User: The target is a RelE/ParE family toxin from a Xanthomonas type II toxin-antitoxin system, and the binder is an antibody Fv.

Target sequence: MALNYEQDALNDLKEIIRYGAENGLPSPQAYVAQLMASITVIAANPLIGRVGRVAGTRELVIAKTPYIAVYQVSGPNNANQDVRRVLHGSQKWP

Starting Fv: VH: QLQLQESGPGLVKPSETLTLTCTVSGGSDPSSIYLWVWIRQPPGKGLEWIGHINQLGRPFYNPSLKSRVTVSVDTSKNQFSLKLNSVAATDTALYYCARGDMYNKKRVRVIWGQGTLVTVSS VL: QSALTQPASVSGSPGQSITISCTGTSSDVEDLDYVSWYQQHPGKAPELMIYKVSKRPSGVSDRFSGSKSGNTASLTISGLQAEDEADYYCSSRANSDSVVFGGGTKLTVL

This is the structural model for those sequences.
């Protein structure tokens, strides 16, 4: 089981940190670490997210937050999971 | 509109534990990143941050209170709580709960409860 | 006491501009990049007037402005009005994990 983040998803997480800091969120790095911890549920249950808006993707609503992880599963028994984006639910996607 | 109301005892004896509850009502903005905050104000004095907890449950505390304080959230009851152990006369204050909302593209705001006075006395 | 120092009081006349200072006095206070200002009328909860040094939340008059220089943040109120008479508090991160308030400044409008 391998959960990986694509560069666009890493950039999304960095933007959450930057935006949080700019708007007075205390400890924005800790907030993002908690988001990433919540996303690890995908590794335990690769099909937990709904079928995504983009073909071949799935979407996990990250509980108690406005964020959605867009990801793909691949390989035998869905053993590889690639997080493509981490988006605020109000963002335009695709 | 989101509204906050503090509740708890108005009088607590020294060495006992103070427990306050902030009850949250009204609609929340699902697009915000937010945190729940406890702040106190001794009579005639300034504001003091006690601690806060983010929407994912990570608490942070004022270092001067850290050994005695716990904050928690119970989303099933729409409640945010403060527990302060071993109170003394210096813990007499008006206690506020507040919610800091960040983002939803349009606003940053802080929503306050009305405050509840807690007196520590024999 | 607080890692943020404010004057105990300031005063001004209607129509004037006044400035309230907030100075970091401890190595634990960040570079004041995240200073907020709160207004508190007697018997009321505080209200956020300025965040992130100079940003106004929606609904706050543009008579209120914020700035910083070095280790001092400032709140400026232009066109002073009687309703501006209140206590004003700055707050900042003391580090990435904690928050401090200044001691407060009582503004009197004469």
């Amino acid at each position: 089981m391998a959960l990986n983040y694509e560069q666009d998803a890493l950039n999304d997480l960095k933007e959450i940190i930057r935006y949080g800091a700019e708007n007075g969120l205390p400890s924005p790095q800790a907030y993002v670490a908690q988001l990433m911890a919540s996303i690890t549920v995908i590794a335990a249950n690769p099909l937990i997210g709904r079928v995504g808006r983009v073909a071949g993707t799935r979407e996990l609503v990250i509980a108690k937050t406005p964020y959605i992880a867009v990801y793909q599963v691949s390989g035998p028994n869905n053993a590889n999971q690639d997080v493509r984006r981490v988006l605020h639910g109000s963002q335009k996607w695709p | 509109q989101l509204q906050l109301q503090e509740s708890g005892p108005g009088l607590v004896k020294p060495s006992e534990t103070l427990t306050l509850t902030c009850t949250v009502s009204g609609g929340s903005d699902p697009s915000s990143i937010y945190l729940w905050v406890w702040i106190r104000q001794p009579p005639g004095k300034g504001l003091e941050w006690i601690g806060h907890i983010n929407q994912l449950g990570r608490p942070f505390y004022n270092p001067s209170l850290k050994s005695r304080v716990t904050v928690s959230v119970d989303t099933s009851k729409n409640q945010f709580s403060l527990k302060l152990n071993s109170v003394a006369a210096t813990d007499t204050a008006l206690y506020y709960c507040a919610r800091g909302d960040m983002y939803n593209k349009k606003r940053v705001r802080v929503i306050w409860g009305q405050g509840t006075l807690v007196t520590v006395s024999s | 006491q607080s890692a943020l120092t404010q004057p105990a009081s300031v005063s001004g006349s209607p129509g004037q501009s006044i400035t309230i200072s907030c100075t970091g006095t401890s190595s634990d206070v960040e570079d004041l990049d995240y200073v907020s200002w709160y207004q508190q009328h007697p018997g009321k909860a505080p209200e956020l007037m300025i965040y992130k040094v100079s940003k106004r939340p929606s609904g706050v008059s543009d008579r209120f402005s914020g700035s910083k220089s070095g280790n001092t943040a400032s709140l400026t109120i232009s066109g002073l009005q009687a309703e501006d008479e209140a206590d004003y508090y700055c707050s900042s991160r003391a580090n990435s994990d904690s928050v401090v308030f200044g001691g407060g400044t009582k503004l009197t409008v004469l």

Where do they meet?

Model: The site covers the target's Gly24 to Ser27 loop, its flanking helices, and patches around Tyr67 and His88. All structures and outcomes here are computed, not measured. Binder residues carry H: or L: for the heavy or light chain, target residues have no prefix, and numbering runs sequentially along each chain.

User: In CDR-H1, the backbone of H:Ser31 hydrogen-bonds to His88. What does H:S31W do?

Model: It is predicted to diminish binding. The mutant has no reliable pose, so contacts cannot explain why.

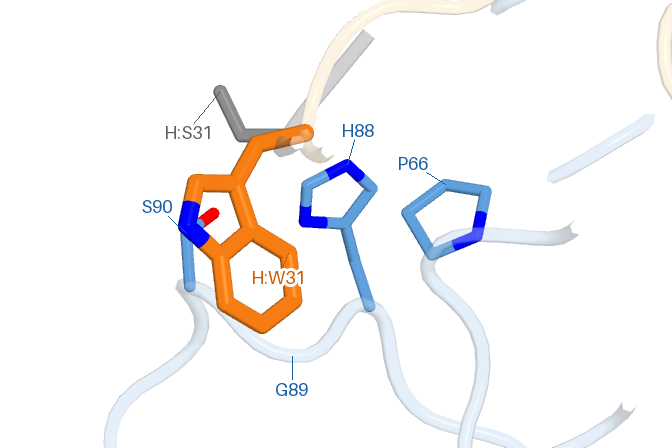
H:S31W is shown near Pro66, His88, Gly89 and Ser90, with the old side chain gray, the new one orange and target residues blue. Dashes in these pictures mark polar contacts in a single prediction; the description keeps to bonds found in a majority of the models.

User: What about H:S31W/H:G100R/L:Y34R? H:Gly100 in CDR-H3 has no steady contact, and L:Tyr34 in CDR-L1 rests against Ala21.

Model: This mutant is inferior by the score, and its placement is uncertain. Losing the tyrosine's packing may contribute, but that change is not isolated.

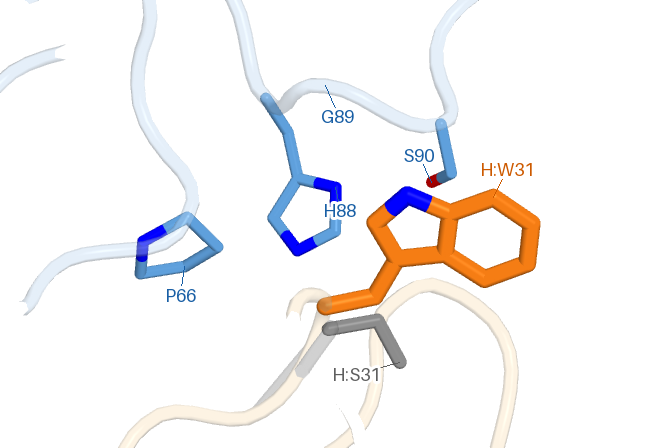
H:S31W is shown beside Pro66, His88, Gly89 and Ser90.

User: And H:S31W/H:N54D/H:G100R? H:Asn54 in CDR-H2 hydrogen-bonds to Gln34.

Model: The combination is predicted to boost binding greatly and becomes the parent for further substitutions. H:Trp31 keeps the backbone bond to His88 and spreads across Pro66, His88, Gly89 and Ser90. H:Asp54 only grazes Tyr31, as H:Arg100 does Asn23. H:Arg58 now bonds to the backbone of Pro26 and Ser27 and takes over packing against Tyr31 from H:Ile33 and H:Gln55. Since tryptophan alone is unfavorable, its broad ring probably helps only within this rearranged interface.

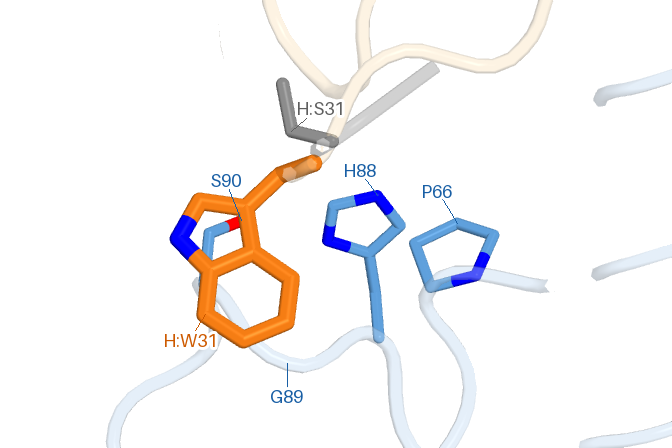
H:S31W appears with Pro66 and the His88 to Ser90 stretch.

User: H:Ile33 in CDR-H1 now lies against Pro66 and Tyr67. How does H:I33F fare?

Model: It is far inferior by the score, with no dependable pose. A rigid phenyl ring may be too large for the space that isoleucine fills.

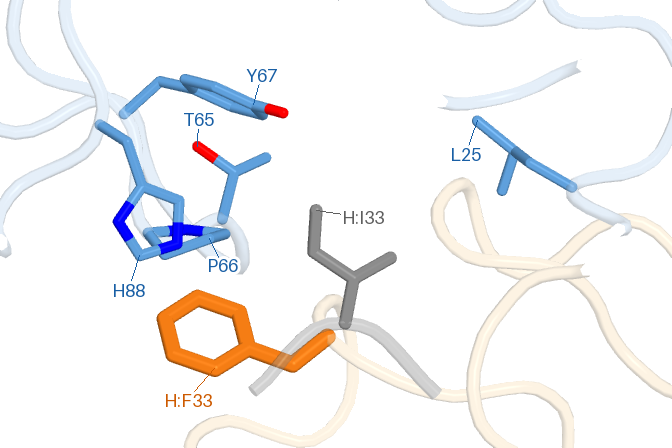
H:I33F is overlaid on the parent's pose near Leu25, Pro66 and Tyr67.

User: Consider H:I33V/H:L56N/H:F60Y. In CDR-H2, H:Leu56 touches Tyr31 and Gln34, and H:Phe60 touches Pro26.

Model: These substitutions are predicted to diminish binding sharply, and no clear pose emerges. Shortening one hydrophobic side chain and making two others more polar plausibly erodes packing, though their effects cannot be separated.

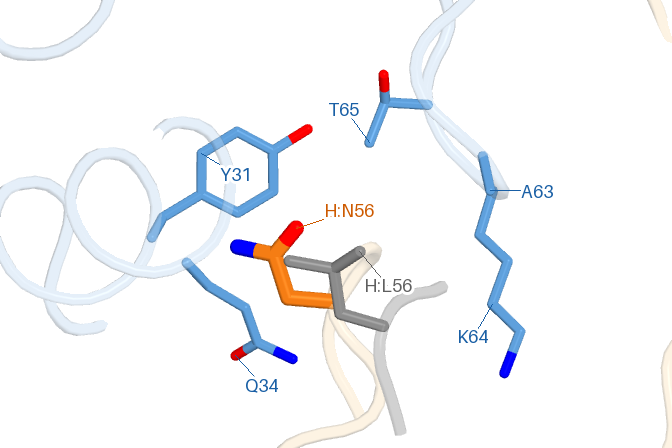
H:L56N is overlaid on the parent's pose near Tyr31, Gln34 and Lys64.

User: What if the same positions become H:I33L/H:L56I/H:F60V?

Model: That mutant is also far inferior by the score and cannot be placed with confidence. All three residues remain hydrophobic, suggesting that size or branching matters at one or more of them.

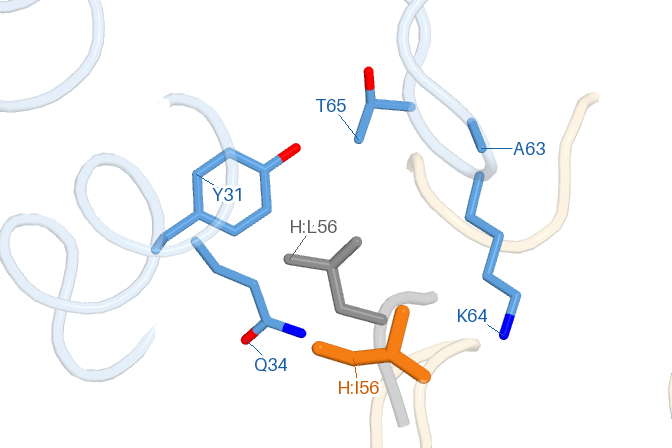
H:L56I is overlaid on the parent's pose near Tyr31, Gln34 and Lys64.

User: L:Lys52 in CDR-L2 leans on Glu22. What happens with L:K52Y?

Model: It is predicted to boost binding and is carried forward. L:Tyr52 still packs against Glu22, while L:Tyr34 loses its Glu22 contact and its bond to the Ala21 backbone. The ring may offer a broader surface to this helix, but the contacts do not clearly explain the gain.

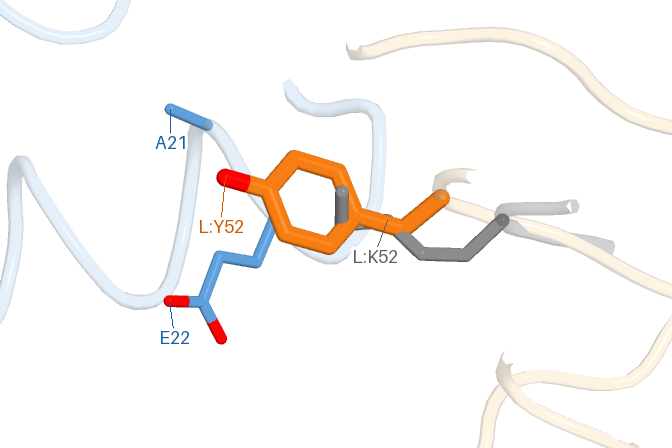
L:K52Y is shown beside Ala21 and Glu22.

User: How about H:W31M/H:I33T/L:Y34F? H:Trp31 covers Pro66 and His88 to Ser90, H:Ile33 meets Pro66 and Tyr67, and L:Tyr34 touches Ala21.

Model: By the score, it is far inferior. None of the new residues holds a steady contact, and interactions with Tyr19, Gly24 and Ser27 vanish elsewhere. Such widespread loss suggests that the whole Fv shifts, perhaps because CDR-H1 offers less hydrophobic surface.

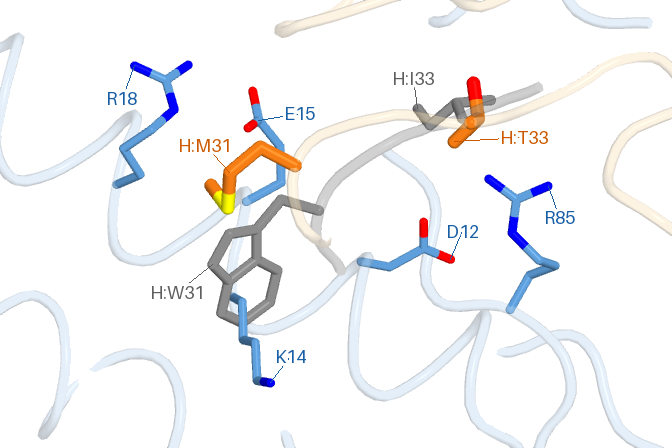
H:W31M/H:I33T is shown near Asp12, Lys14, Glu15, Arg18 and Arg85, with the parent overlaid on the mutant's pose.

User: What does H:M102I/L:Y52K/L:R93H do? H:Met102 in CDR-H3 lies along Asn23, Gly24 and Leu25, L:Tyr52 meets Glu22, and L:Arg93 in CDR-L3 just brushes Leu25, Ser27 and Pro28.

Model: This mutant is superior by the score and becomes the parent. H:Ile102 keeps methionine's partners, the restored L:Lys52 packs against and hydrogen-bonds to Asn23, and L:His93 settles on Gly24. H:Tyr103 gains packing with Tyr19 and His88, although CDR-H3 gives up some hydrogen bonds. The more compact isoleucine and histidine may fit this loop more closely, but no single substitution can take the credit.

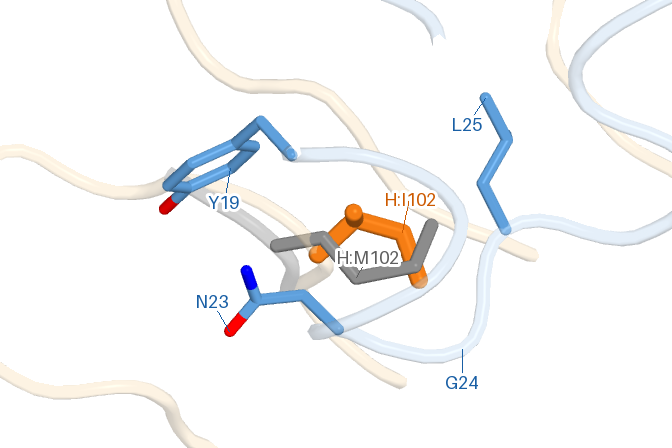
H:M102I is shown with Tyr19, Asn23, Gly24 and Leu25.

User: H:Phe60 now covers Pro26 and Ser27. What is the effect of H:F60S?

Model: It is predicted to diminish binding greatly. Serine makes no lasting contact, H:Arg58 loses its Pro26 backbone bond and Tyr31 packing, and H:Ile102 leaves Gly24. Aromatic rings stack well on proline, and this one probably also holds neighboring contacts in register.

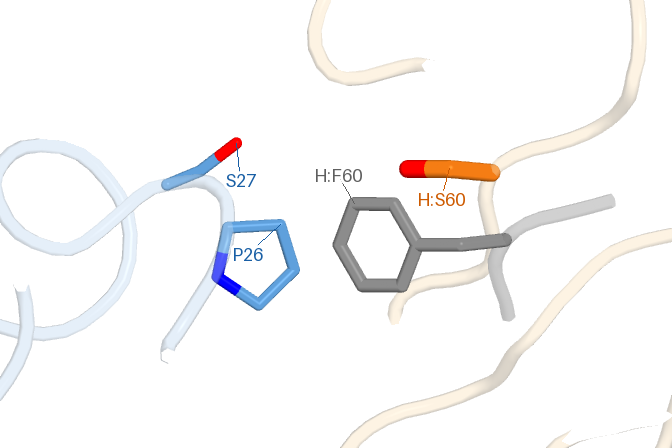
H:F60S is shown beside Pro26 and Ser27.

User: And H:I102M/L:H93Y/L:D97N? H:Ile102 spans Asn23 to Leu25, L:His93 touches Gly24, and L:Asp97 in CDR-L3 packs against Pro26 and Ser27 while hydrogen-bonding to the latter.

Model: The result is far inferior by the score. H:Met102 loses Gly24, and both L:Asn97 and H:Phe60 lack packing against Ser27. Yet the Ser27 hydrogen bonds persist, L:Tyr93 bonds to the Gly24 backbone, and L:Lys55 gains a salt bridge to Glu22. Looser packing or the lost negative charge may matter, but the contacts explain so large a drop poorly.

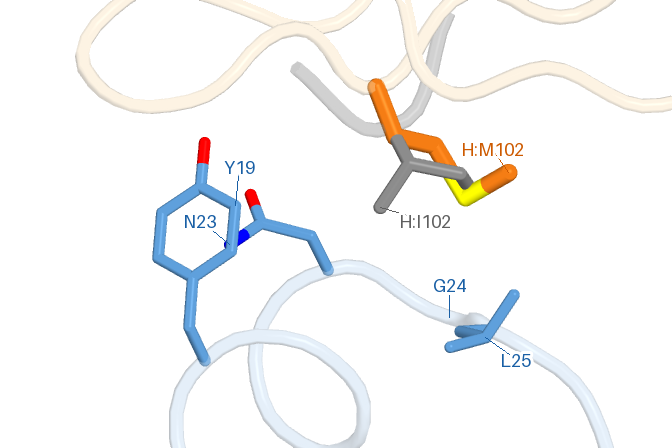
H:I102M is shown with Tyr19, Asn23, Gly24 and Leu25.

User: Take H:W31R/H:L56F/H:Y103V. H:Trp31 covers His88 to Ser90, and H:Leu56 meets Tyr31, Gln34 and Lys64. H:Tyr103 touches Tyr19 and His88 and hydrogen-bonds to Ser90.

Model: Together they are predicted to diminish binding severely. H:Arg31 retains only the backbone bond to His88, and H:Val103 hardly reaches Tyr19. H:Phe56 keeps Tyr31 and Gln34, trading Lys64 for Leu35 and Thr65. Removing both aromatic rings around His88 is a likely cost.

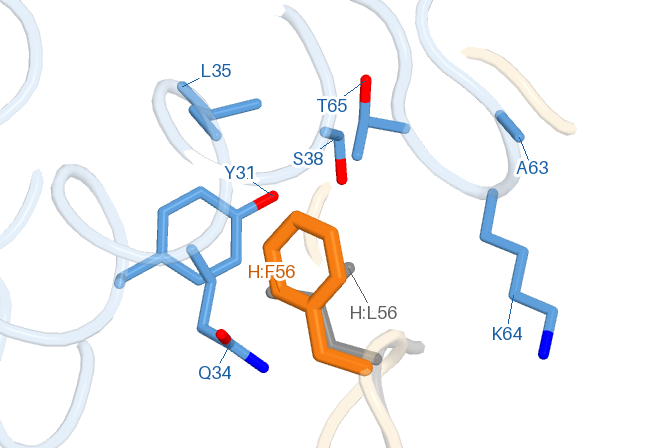
H:L56F is shown among Tyr31, Gln34, Leu35, Lys64 and Thr65.

User: What about H:R58F/H:I102L/L:Y34T? H:Arg58 bonds to the Pro26 and Ser27 backbone and lies on Tyr31, H:Ile102 lines Asn23 to Leu25, and L:Tyr34 now touches Glu22.

Model: This mutant is far inferior by the score and lacks a trustworthy pose. Phenylalanine cannot supply arginine's side-chain hydrogen bonds, which may account for part of the loss.

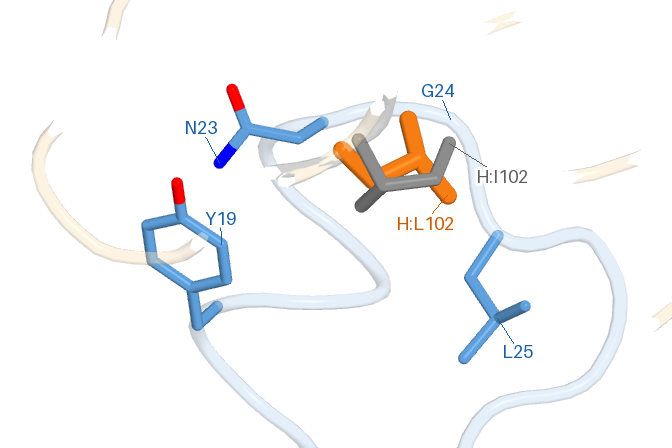
H:I102L is shown with Tyr19, Asn23, Gly24 and Leu25.

User: How does H:L56Q/H:Y103L/L:Y34G compare? It replaces the leucine on Tyr31, Gln34 and Lys64, the tyrosine on Tyr19, His88 and Ser90, and the tyrosine on Glu22.

Model: It is predicted to diminish binding steeply. H:Gln56 makes hydrogen bonds with Tyr31 and Gln34, but H:Leu103 has only a backbone bond to Tyr19, and L:Gly34 has no stable partner. H:Ile102 and L:His93 both leave Gly24. The added polar contacts apparently cannot offset the lost packing.

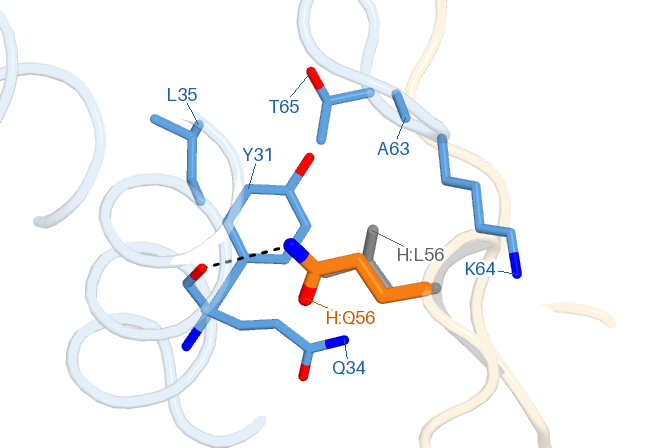
H:L56Q is shown among Tyr31, Gln34, Leu35 and Lys64.

User: And H:P30R/H:I102N/L:Y34L? H:Pro30 in CDR-H1 only skims Pro66, while H:Ile102 lines Asn23 to Leu25 and L:Tyr34 meets Glu22.

Model: By the score this is far inferior, and the pose is unresolved. Polar asparagine may suit Leu25 poorly, and replacing proline may loosen CDR-H1, but neither effect is isolated.

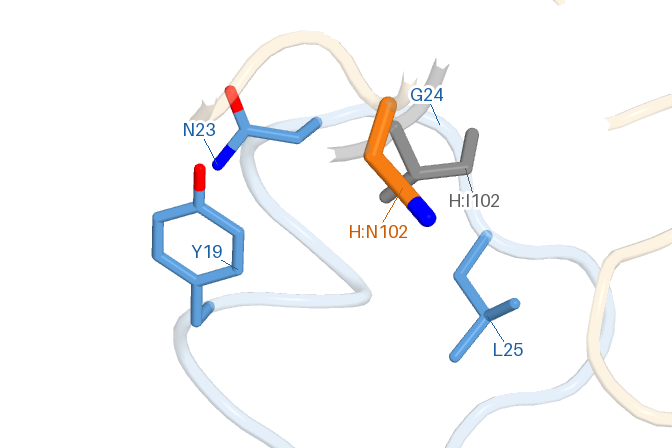
H:I102N is overlaid on the parent's pose near Tyr19, Asn23, Gly24 and Leu25.

User: What does H:I33V/H:F60L/L:D97H give? H:Ile33 rests on Pro66 and Tyr67, while H:Phe60 and L:Asp97 share Pro26 and Ser27.

Model: It is predicted to diminish binding greatly, leaving no convincing pose. Two substitutions alter partners of the same target loop, so disturbed packing and hydrogen bonding there is a reasonable guess.

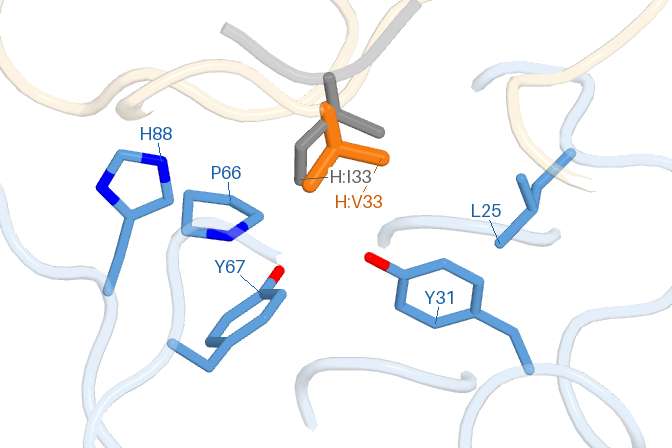
H:I33V is shown with Leu25, Tyr31, Pro66, Tyr67 and His88.

User: What about H:R58S alone, at the arginine that contacts Tyr31 and the Pro26 and Ser27 backbone?

Model: The mutant is far inferior by the score and has no reliable placement. Serine is probably too short to reach that backbone or cover Tyr31. As in the mutant containing H:R58F, the likely missing feature is a long hydrogen-bond donor.

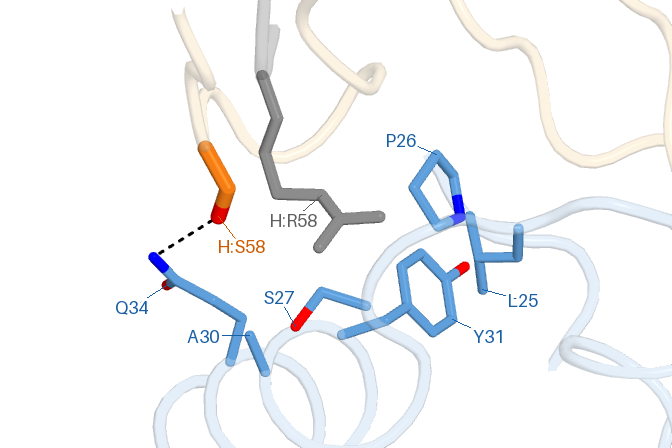
H:R58S is shown near Pro26, Ser27, Ala30 and Tyr31.

User: Which design ranks best overall?

Model: It is the start plus H:S31W/H:N54D/H:G100R/H:M102I/L:R93H, with L:Lys52 back in place. It is far superior to the start by the score, and its interface is predicted with confidence.

Final Fv: VH: QLQLQESGPGLVKPSETLTLTCTVSGGSDPWSIYLWVWIRQPPGKGLEWIGHIDQLGRPFYNPSLKSRVTVSVDTSKNQFSLKLNSVAATDTALYYCARRDIYNKKRVRVIWGQGTLVTVSS VL: QSALTQPASVSGSPGQSITISCTGTSSDVEDLDYVSWYQQHPGKAPELMIYKVSKRPSGVSDRFSGSKSGNTASLTISGLQAEDEADYYCSSHANSDSVVFGGGTKLTVL

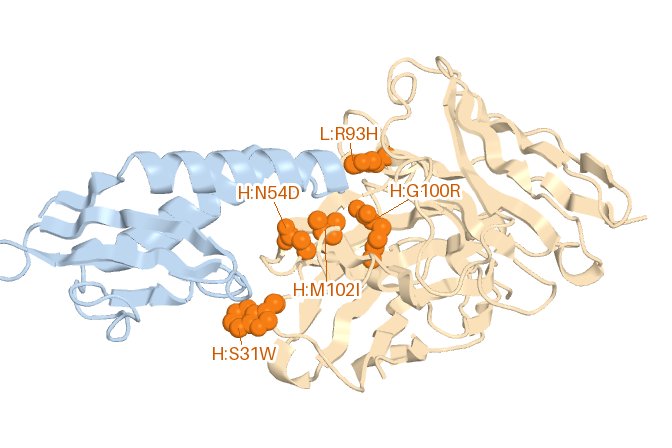
The final complex is shown with the target pale blue, the binder pale orange and side chains that differ from the start as orange spheres.

User: What does this target want from a binder?

Model: The predictions favor a close grip on Asn23 through Ser27. Single substitutions support an aromatic ring, H:Phe60, against Pro26, and a long donor, H:Arg58, reaching the loop's backbone. H:Leu35 and H:His52 also surround Pro26, H:Ile102 and L:His93 give compact packing at Gly24, and H:Arg100, L:Lys52 and L:Asp97 supply hydrogen bonds.

Around that loop, they favor aliphatic side chains, with H:Ile33 on Pro66 and Tyr67 and H:Leu56 on Tyr31 and Gln34. Aromatic rings suit the edges, with H:Trp31 and H:Tyr103 around His88 and L:Tyr34 on Glu22. Most of these preferences rest on combined substitutions, and the tryptophan is favored only alongside H:Asp54 and H:Arg100.

The predictions argue against a bulky ring in place of H:Ile33, small side chains in place of H:Arg58 or H:Phe60, and giving up close packing in exchange for extra hydrogen bonds.